Scientist: The target is a luciferase domain-containing protein from Gemmatimonadota, possibly just one domain of it, and the binder is a 63-residue minibinder.

The target sequence is MTGAEREAFALRVMKEVRRWPGVQMRTHVNPLAEDPDDGIEFRLYGRQIGHVHHDCSVHVSLTRALKQTVIEQGLALPLVQAGSPAWVAFLPEIPEDAQRVIWLLRLNYVRLRRQRLSPDAAAASELLREHEGALGELTPSIATVLQRTQARAPRPLPPMT

The starting binder is NIYLREMIRQLERGEDAMKPDAEIAAEAGDDNEQVVIIRFFATKHKKGFISYEQVISALKSFL

Where does it sit?

Colleague: On a site combining a helix, including target R6, E7, L11 and M14, with strands carrying M25, R26 and I40 and loops carrying D37 and H54. The binder meets it mainly through its third and fourth helices. All structures and outcomes here are computer predictions, not measurements.

Scientist: Binder K44, in helix 3, lies against target R6 and H54. What does K44M do?

Colleague: The modelled interaction gets stronger, and the mutant becomes the running best. M44 keeps both neighbors. Elsewhere, binder F40 reaches target H53 and binder S57 hydrogen-bonds to target E7, while binder K47 loses its salt bridge to target D38. Methionine probably helps by offering similar reach without a positive charge beside an arginine.

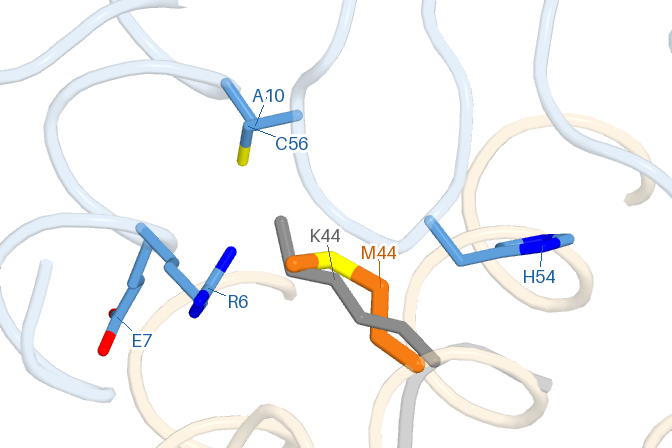
K44M near target R6, E7, A10 and H54, with the old side chain gray, the new one orange and target residues blue. Dashes in these pictures mark polar contacts in a single prediction; the description keeps to bonds found in a majority of the models.

Scientist: Binder Q10, in helix 1, has no lasting contact with the target. What about Q10R?

Colleague: It ranks higher and is carried forward. R10 makes no lasting contact either, so the interface doesn't explain the gain.

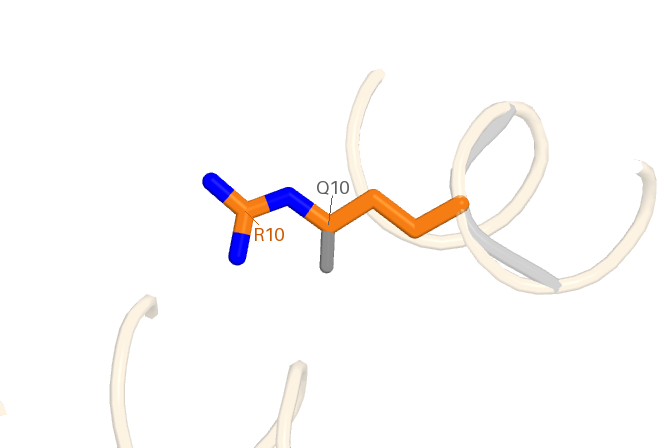
Q10R, with no target residue near enough to draw.

Scientist: Binder A58, in helix 4, rests on target E7 and L11, with a backbone hydrogen bond to E7. And A58R?

Colleague: That mutant is predicted to bind far more weakly, so alanine stays. R58 forms a salt bridge with E7 and still touches L11, but the backbone hydrogen bond goes, as do binder S57's bond to E7 and binder F41's contact with target A10. The bulky arginine probably disturbs a close fit between the helices.

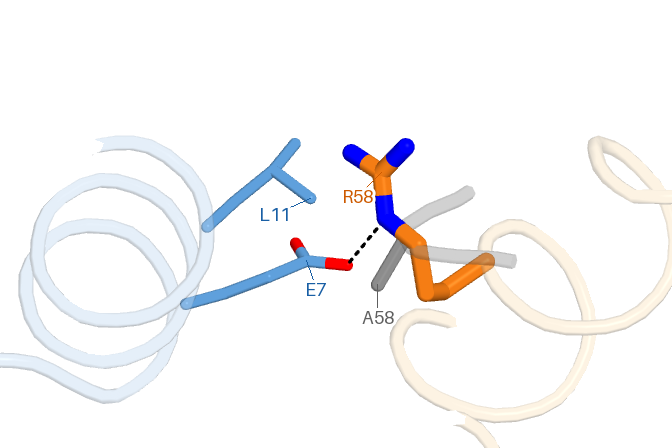
A58R beside target E7 and L11.

Scientist: Take D21L, D31K and Q54N together. Binder D21, in helix 2, has no stable target contact; D31, in a loop, forms a salt bridge with target R26; and Q54, in helix 4, touches target G3 and E7.

Colleague: The combination is computed to be favorable, and all three join the running best. L21 stays off the interface, K31 touches R26 without the salt bridge, and N54 leaves G3 but hydrogen-bonds to E7. Binder F49 gains a backbone hydrogen bond to target R6, while binder R39 loses its bond to target T27. The new bonds may help, but no single substitution can take the credit.

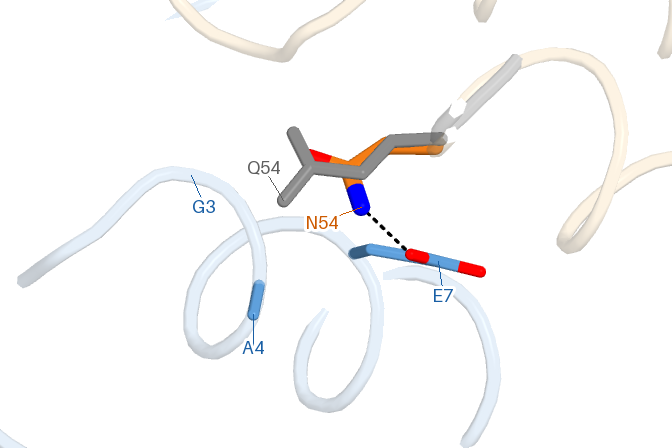
Q54N near target G3, A4 and E7.

Scientist: Binder F40, in helix 3, nestles among target A10, M14, G39, I40, V52, H53 and H54. How does F40L fare?

Colleague: It ranks about the same, and F40 stays. Leucine keeps only M14, G39 and I40. Binder M44 loses target R6, and binder R39 regains its bond to target T27. Apparently a smaller hydrophobic side chain covers enough of this pocket.

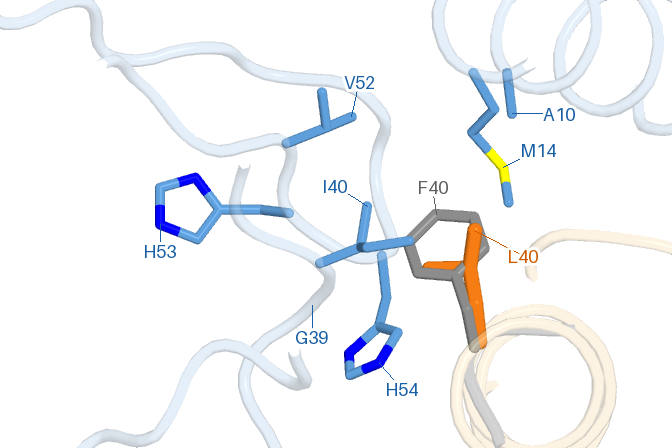
F40L among target A10, M14, G39, I40, V52, H53 and H54.

Scientist: Binder K47, in helix 3, lies against target H54 and hydrogen-bonds to it and to the backbone of target D37. What happens with K47R?

Colleague: Predicted binding is essentially unchanged, so lysine remains. Arginine preserves both hydrogen bonds and adds a salt bridge to target D35. That charge pair may be too exposed to water to contribute much.

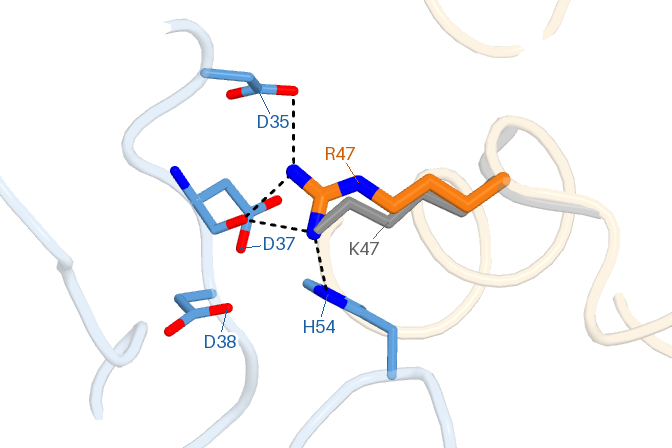
K47R near target D35, D37, D38 and H54.

Scientist: Binder K31 leans on target R26. Does K31R change anything?

Colleague: The modelled interaction holds level, and K31 is kept. R31 still touches R26, bringing like charges close together. Water around this loop may soften the repulsion.

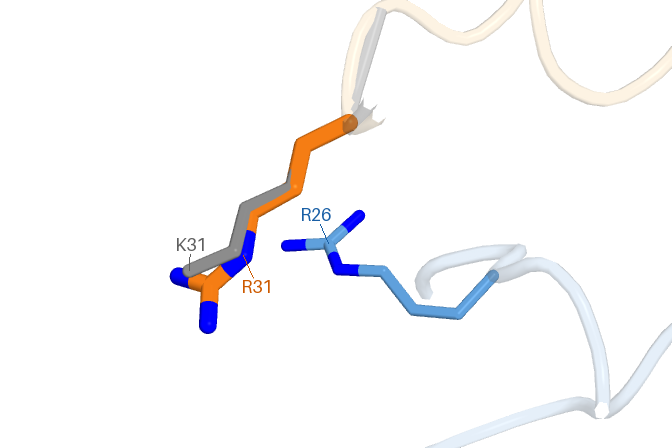
K31R beside target R26.

Scientist: Consider F40A, M44A and F49Y together. Binder F40 fills the pocket around target M14 and I40, and M44 touches target R6 and H54. F49, in a loop, contacts target R6, H54 and D55, with a backbone hydrogen bond to R6.

Colleague: This mutant ranks far lower and is dropped. It has no reliably predicted placement on the target, so there are no new contacts to describe. Shrinking two neighboring hydrophobic side chains plausibly hollows out the interface, though this mutant cannot separate the three effects.

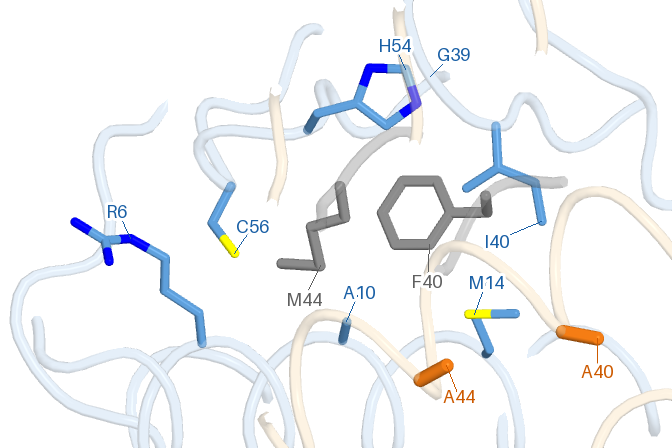
F40A and M44A, overlaid on the earlier design's pose, near target R6, A10, M14, I40 and H54.

Scientist: Binder N54 touches and hydrogen-bonds to target E7. What if N54Q restores the original residue?

Colleague: The ranking hardly moves, and N54 stays. Glutamine touches target G3 and E7 without the hydrogen bond. Binder F49's backbone bond to target R6 disappears, and binder R39's bond to target T27 returns. So asparagine alone seems not to explain the earlier triple mutant's gain.

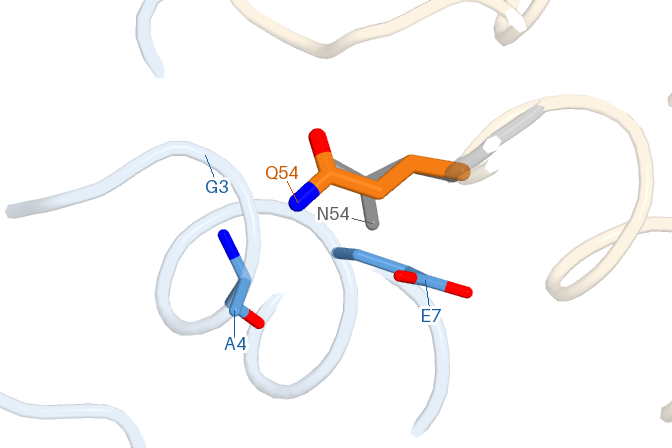
N54Q near target G3, A4 and E7.

Scientist: Back to binder F40, in its pocket between target M14, I40 and H54. What about F40H?

Colleague: It is computed to be roughly neutral, leaving phenylalanine in place. Histidine contacts only target G39, I40 and H54. Although more polar, its flat ring may occupy enough of the same space.

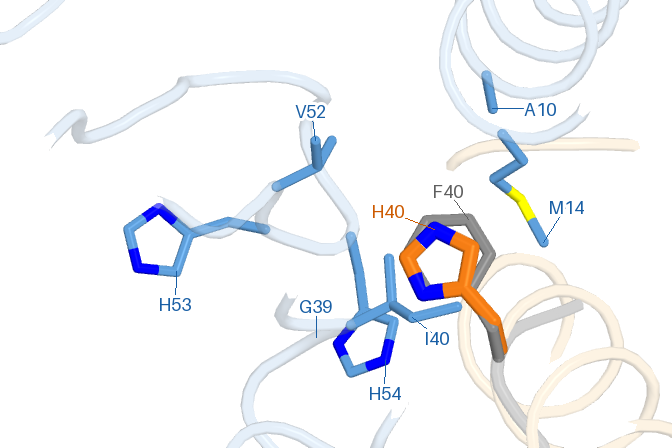
F40H among target A10, M14, G39, I40, V52, H53 and H54.

Scientist: Binder T43, in helix 3, sits against target D37 and H54 and hydrogen-bonds to D37. And T43I?

Colleague: Predicted binding is about as tight as before, so T43 is retained. Isoleucine keeps both neighbors but has no hydroxyl for the bond. Binder K47 trades its bond to the D37 backbone for a salt bridge with target D38, and binder R39 forms one with D37. These may offset the loss.

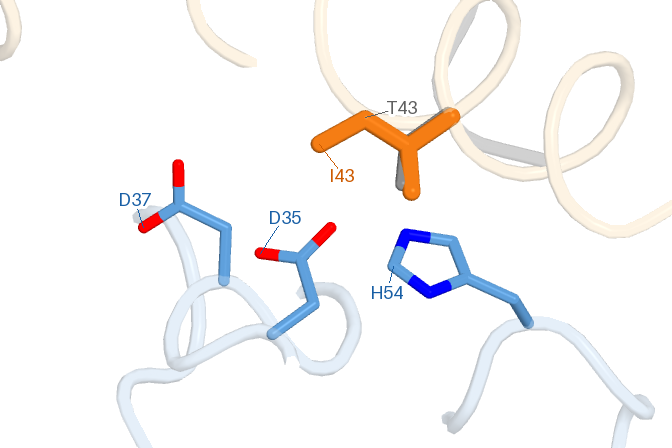
T43I near target D35, D37 and H54.

Scientist: Binder K47 has those hydrogen bonds to target H54 and the D37 backbone. What does K47L do?

Colleague: The mutant ranks alongside the running best without replacing it. Leucine touches H54 but makes neither bond. Binder F40 loses target A10, while binder R39 bonds to target T27 again. The lysine's hydrogen bonds seem dispensable.

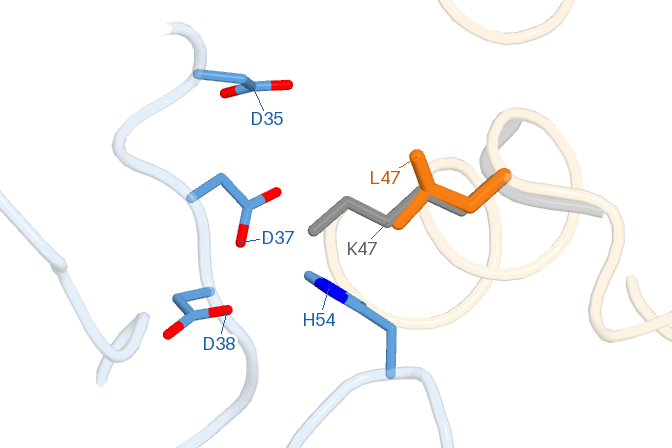
K47L near target D35, D37, D38 and H54.

Scientist: How about F40V, replacing the binder ring that reaches from target A10 and M14 across to V52, H53 and H54?

Colleague: The modelled interaction gets much weaker, and F40 stays. No trustworthy bound arrangement emerges. Leucine and histidine both extend farther than valine, so it may be too short for the pocket. Its branching next to the backbone also suits a helix less well.

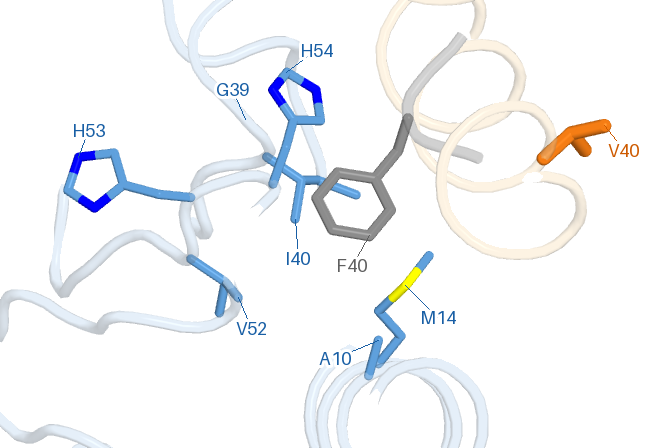
F40V, overlaid on the earlier design's pose, among target A10, M14, G39, I40 and H54.

Scientist: Binder T43 touches target H54 and hydrogen-bonds to target D37. What comes of T43L?

Colleague: There is little change in rank, and threonine remains. Leucine touches both without the hydrogen bond, while binder K47 pairs with target D38 and binder R39 bonds to target T27. As with isoleucine, packing and nearby polar contacts appear sufficient.

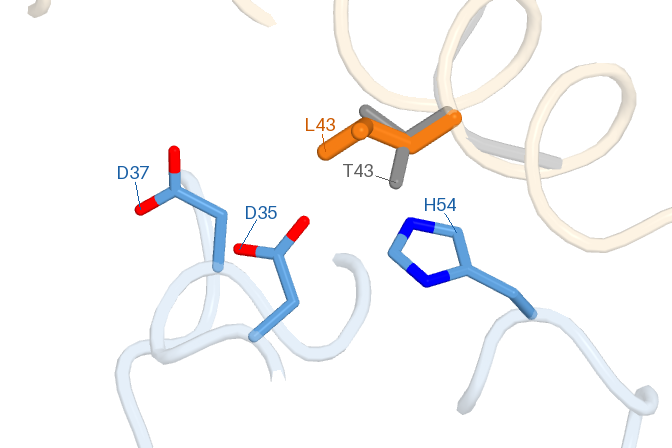
T43L near target D35, D37 and H54.

Scientist: K31E reverses the charge of the binder residue touching target R26. What is the prediction?

Colleague: The substitution is computed to be about neutral and isn't adopted. Glutamate touches R26 without forming a salt bridge. With lysine, arginine and glutamate ranking alike, charge seems to matter little here.

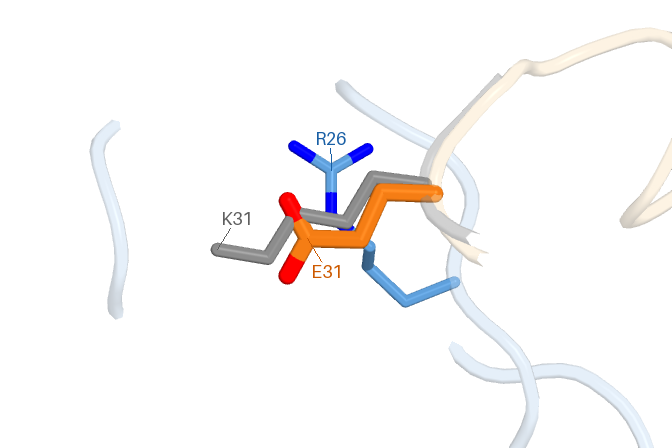
K31E beside target R26.

Scientist: Now combine T43I, F49Y and F62M. Binder T43 contacts target D37 and H54; F49 contacts target R6, H54 and D55; and F62, in helix 4, lies on target L11, K15 and R18.

Colleague: The modelled interaction is about as strong as before, and none is carried forward. All three keep those neighbors. I43 lacks the hydrogen bond to D37, while Y49 retains the backbone bond to R6. Binder S61 gains target L11, and binder I37 loses target M14. Tyrosine's fit here suggests that the alanines caused the earlier large drop with F40A, M44A and F49Y.

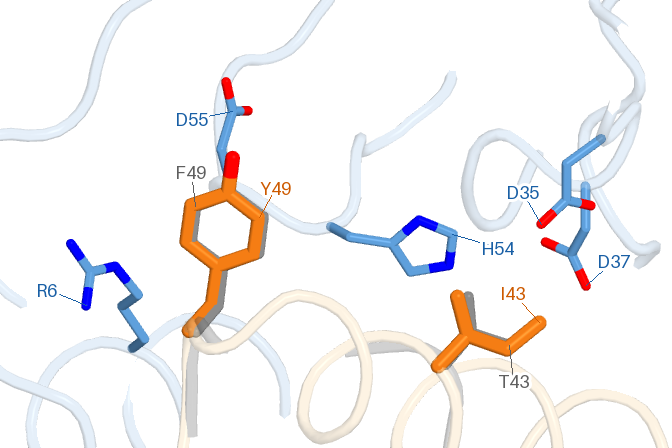
F49Y and T43I near target R6, D35, D37, H54 and D55.

Scientist: And K47H, where the binder's lysine bonds to target H54 and the D37 backbone?

Colleague: Its rank is much the same, so K47 stays. Histidine rests against H54 with neither hydrogen bond, and binder R39 regains its bond to target T27. Like leucine, it suggests that this position needs no positive charge.

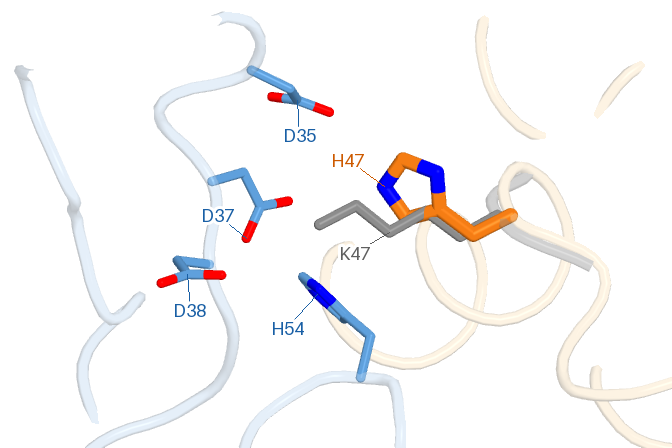
K47H near target D35, D37, D38 and H54.

Scientist: Which design is best overall?

Colleague: The one carrying Q10R, D21L, D31K, K44M and Q54N. It ranks far higher than the start, with a confidently predicted interface.

Its sequence is NIYLREMIRRLERGEDAMKPLAEIAAEAGDKNEQVVIIRFFATMHKKGFISYENVISALKSFL

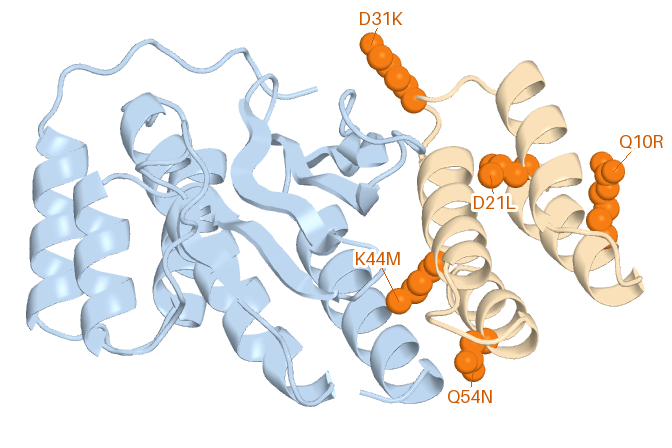
The final complex, with the target pale blue, the binder pale orange and side chains that differ from the start as orange spheres.

Scientist: So what does this target want from a binder?

Colleague: The predictions favor a largely hydrophobic face on helix 3. Binder position 40 needs enough reach into the pocket by target G39 and I40: phenylalanine, leucine or histidine serves. Beside target R6 and H54, they prefer methionine to lysine at binder 44, and accept phenylalanine or tyrosine at 49. At binder 58, small alanine suits the close approach to target E7 and L11.

Binder V36, I37 and F41 add hydrophobic packing, E33 pairs with target R18, and S61 bonds to target K15, though none is varied here. Binder positions 31, 43, 47 and 54 accept alternatives, and added salt bridges bring no clear predicted gain. Arginine is favored at binder 10, for reasons the contacts don't reveal. The predictions argue against valine at 40, stripping 40 and 44 to alanine together, and crowding 58 with arginine.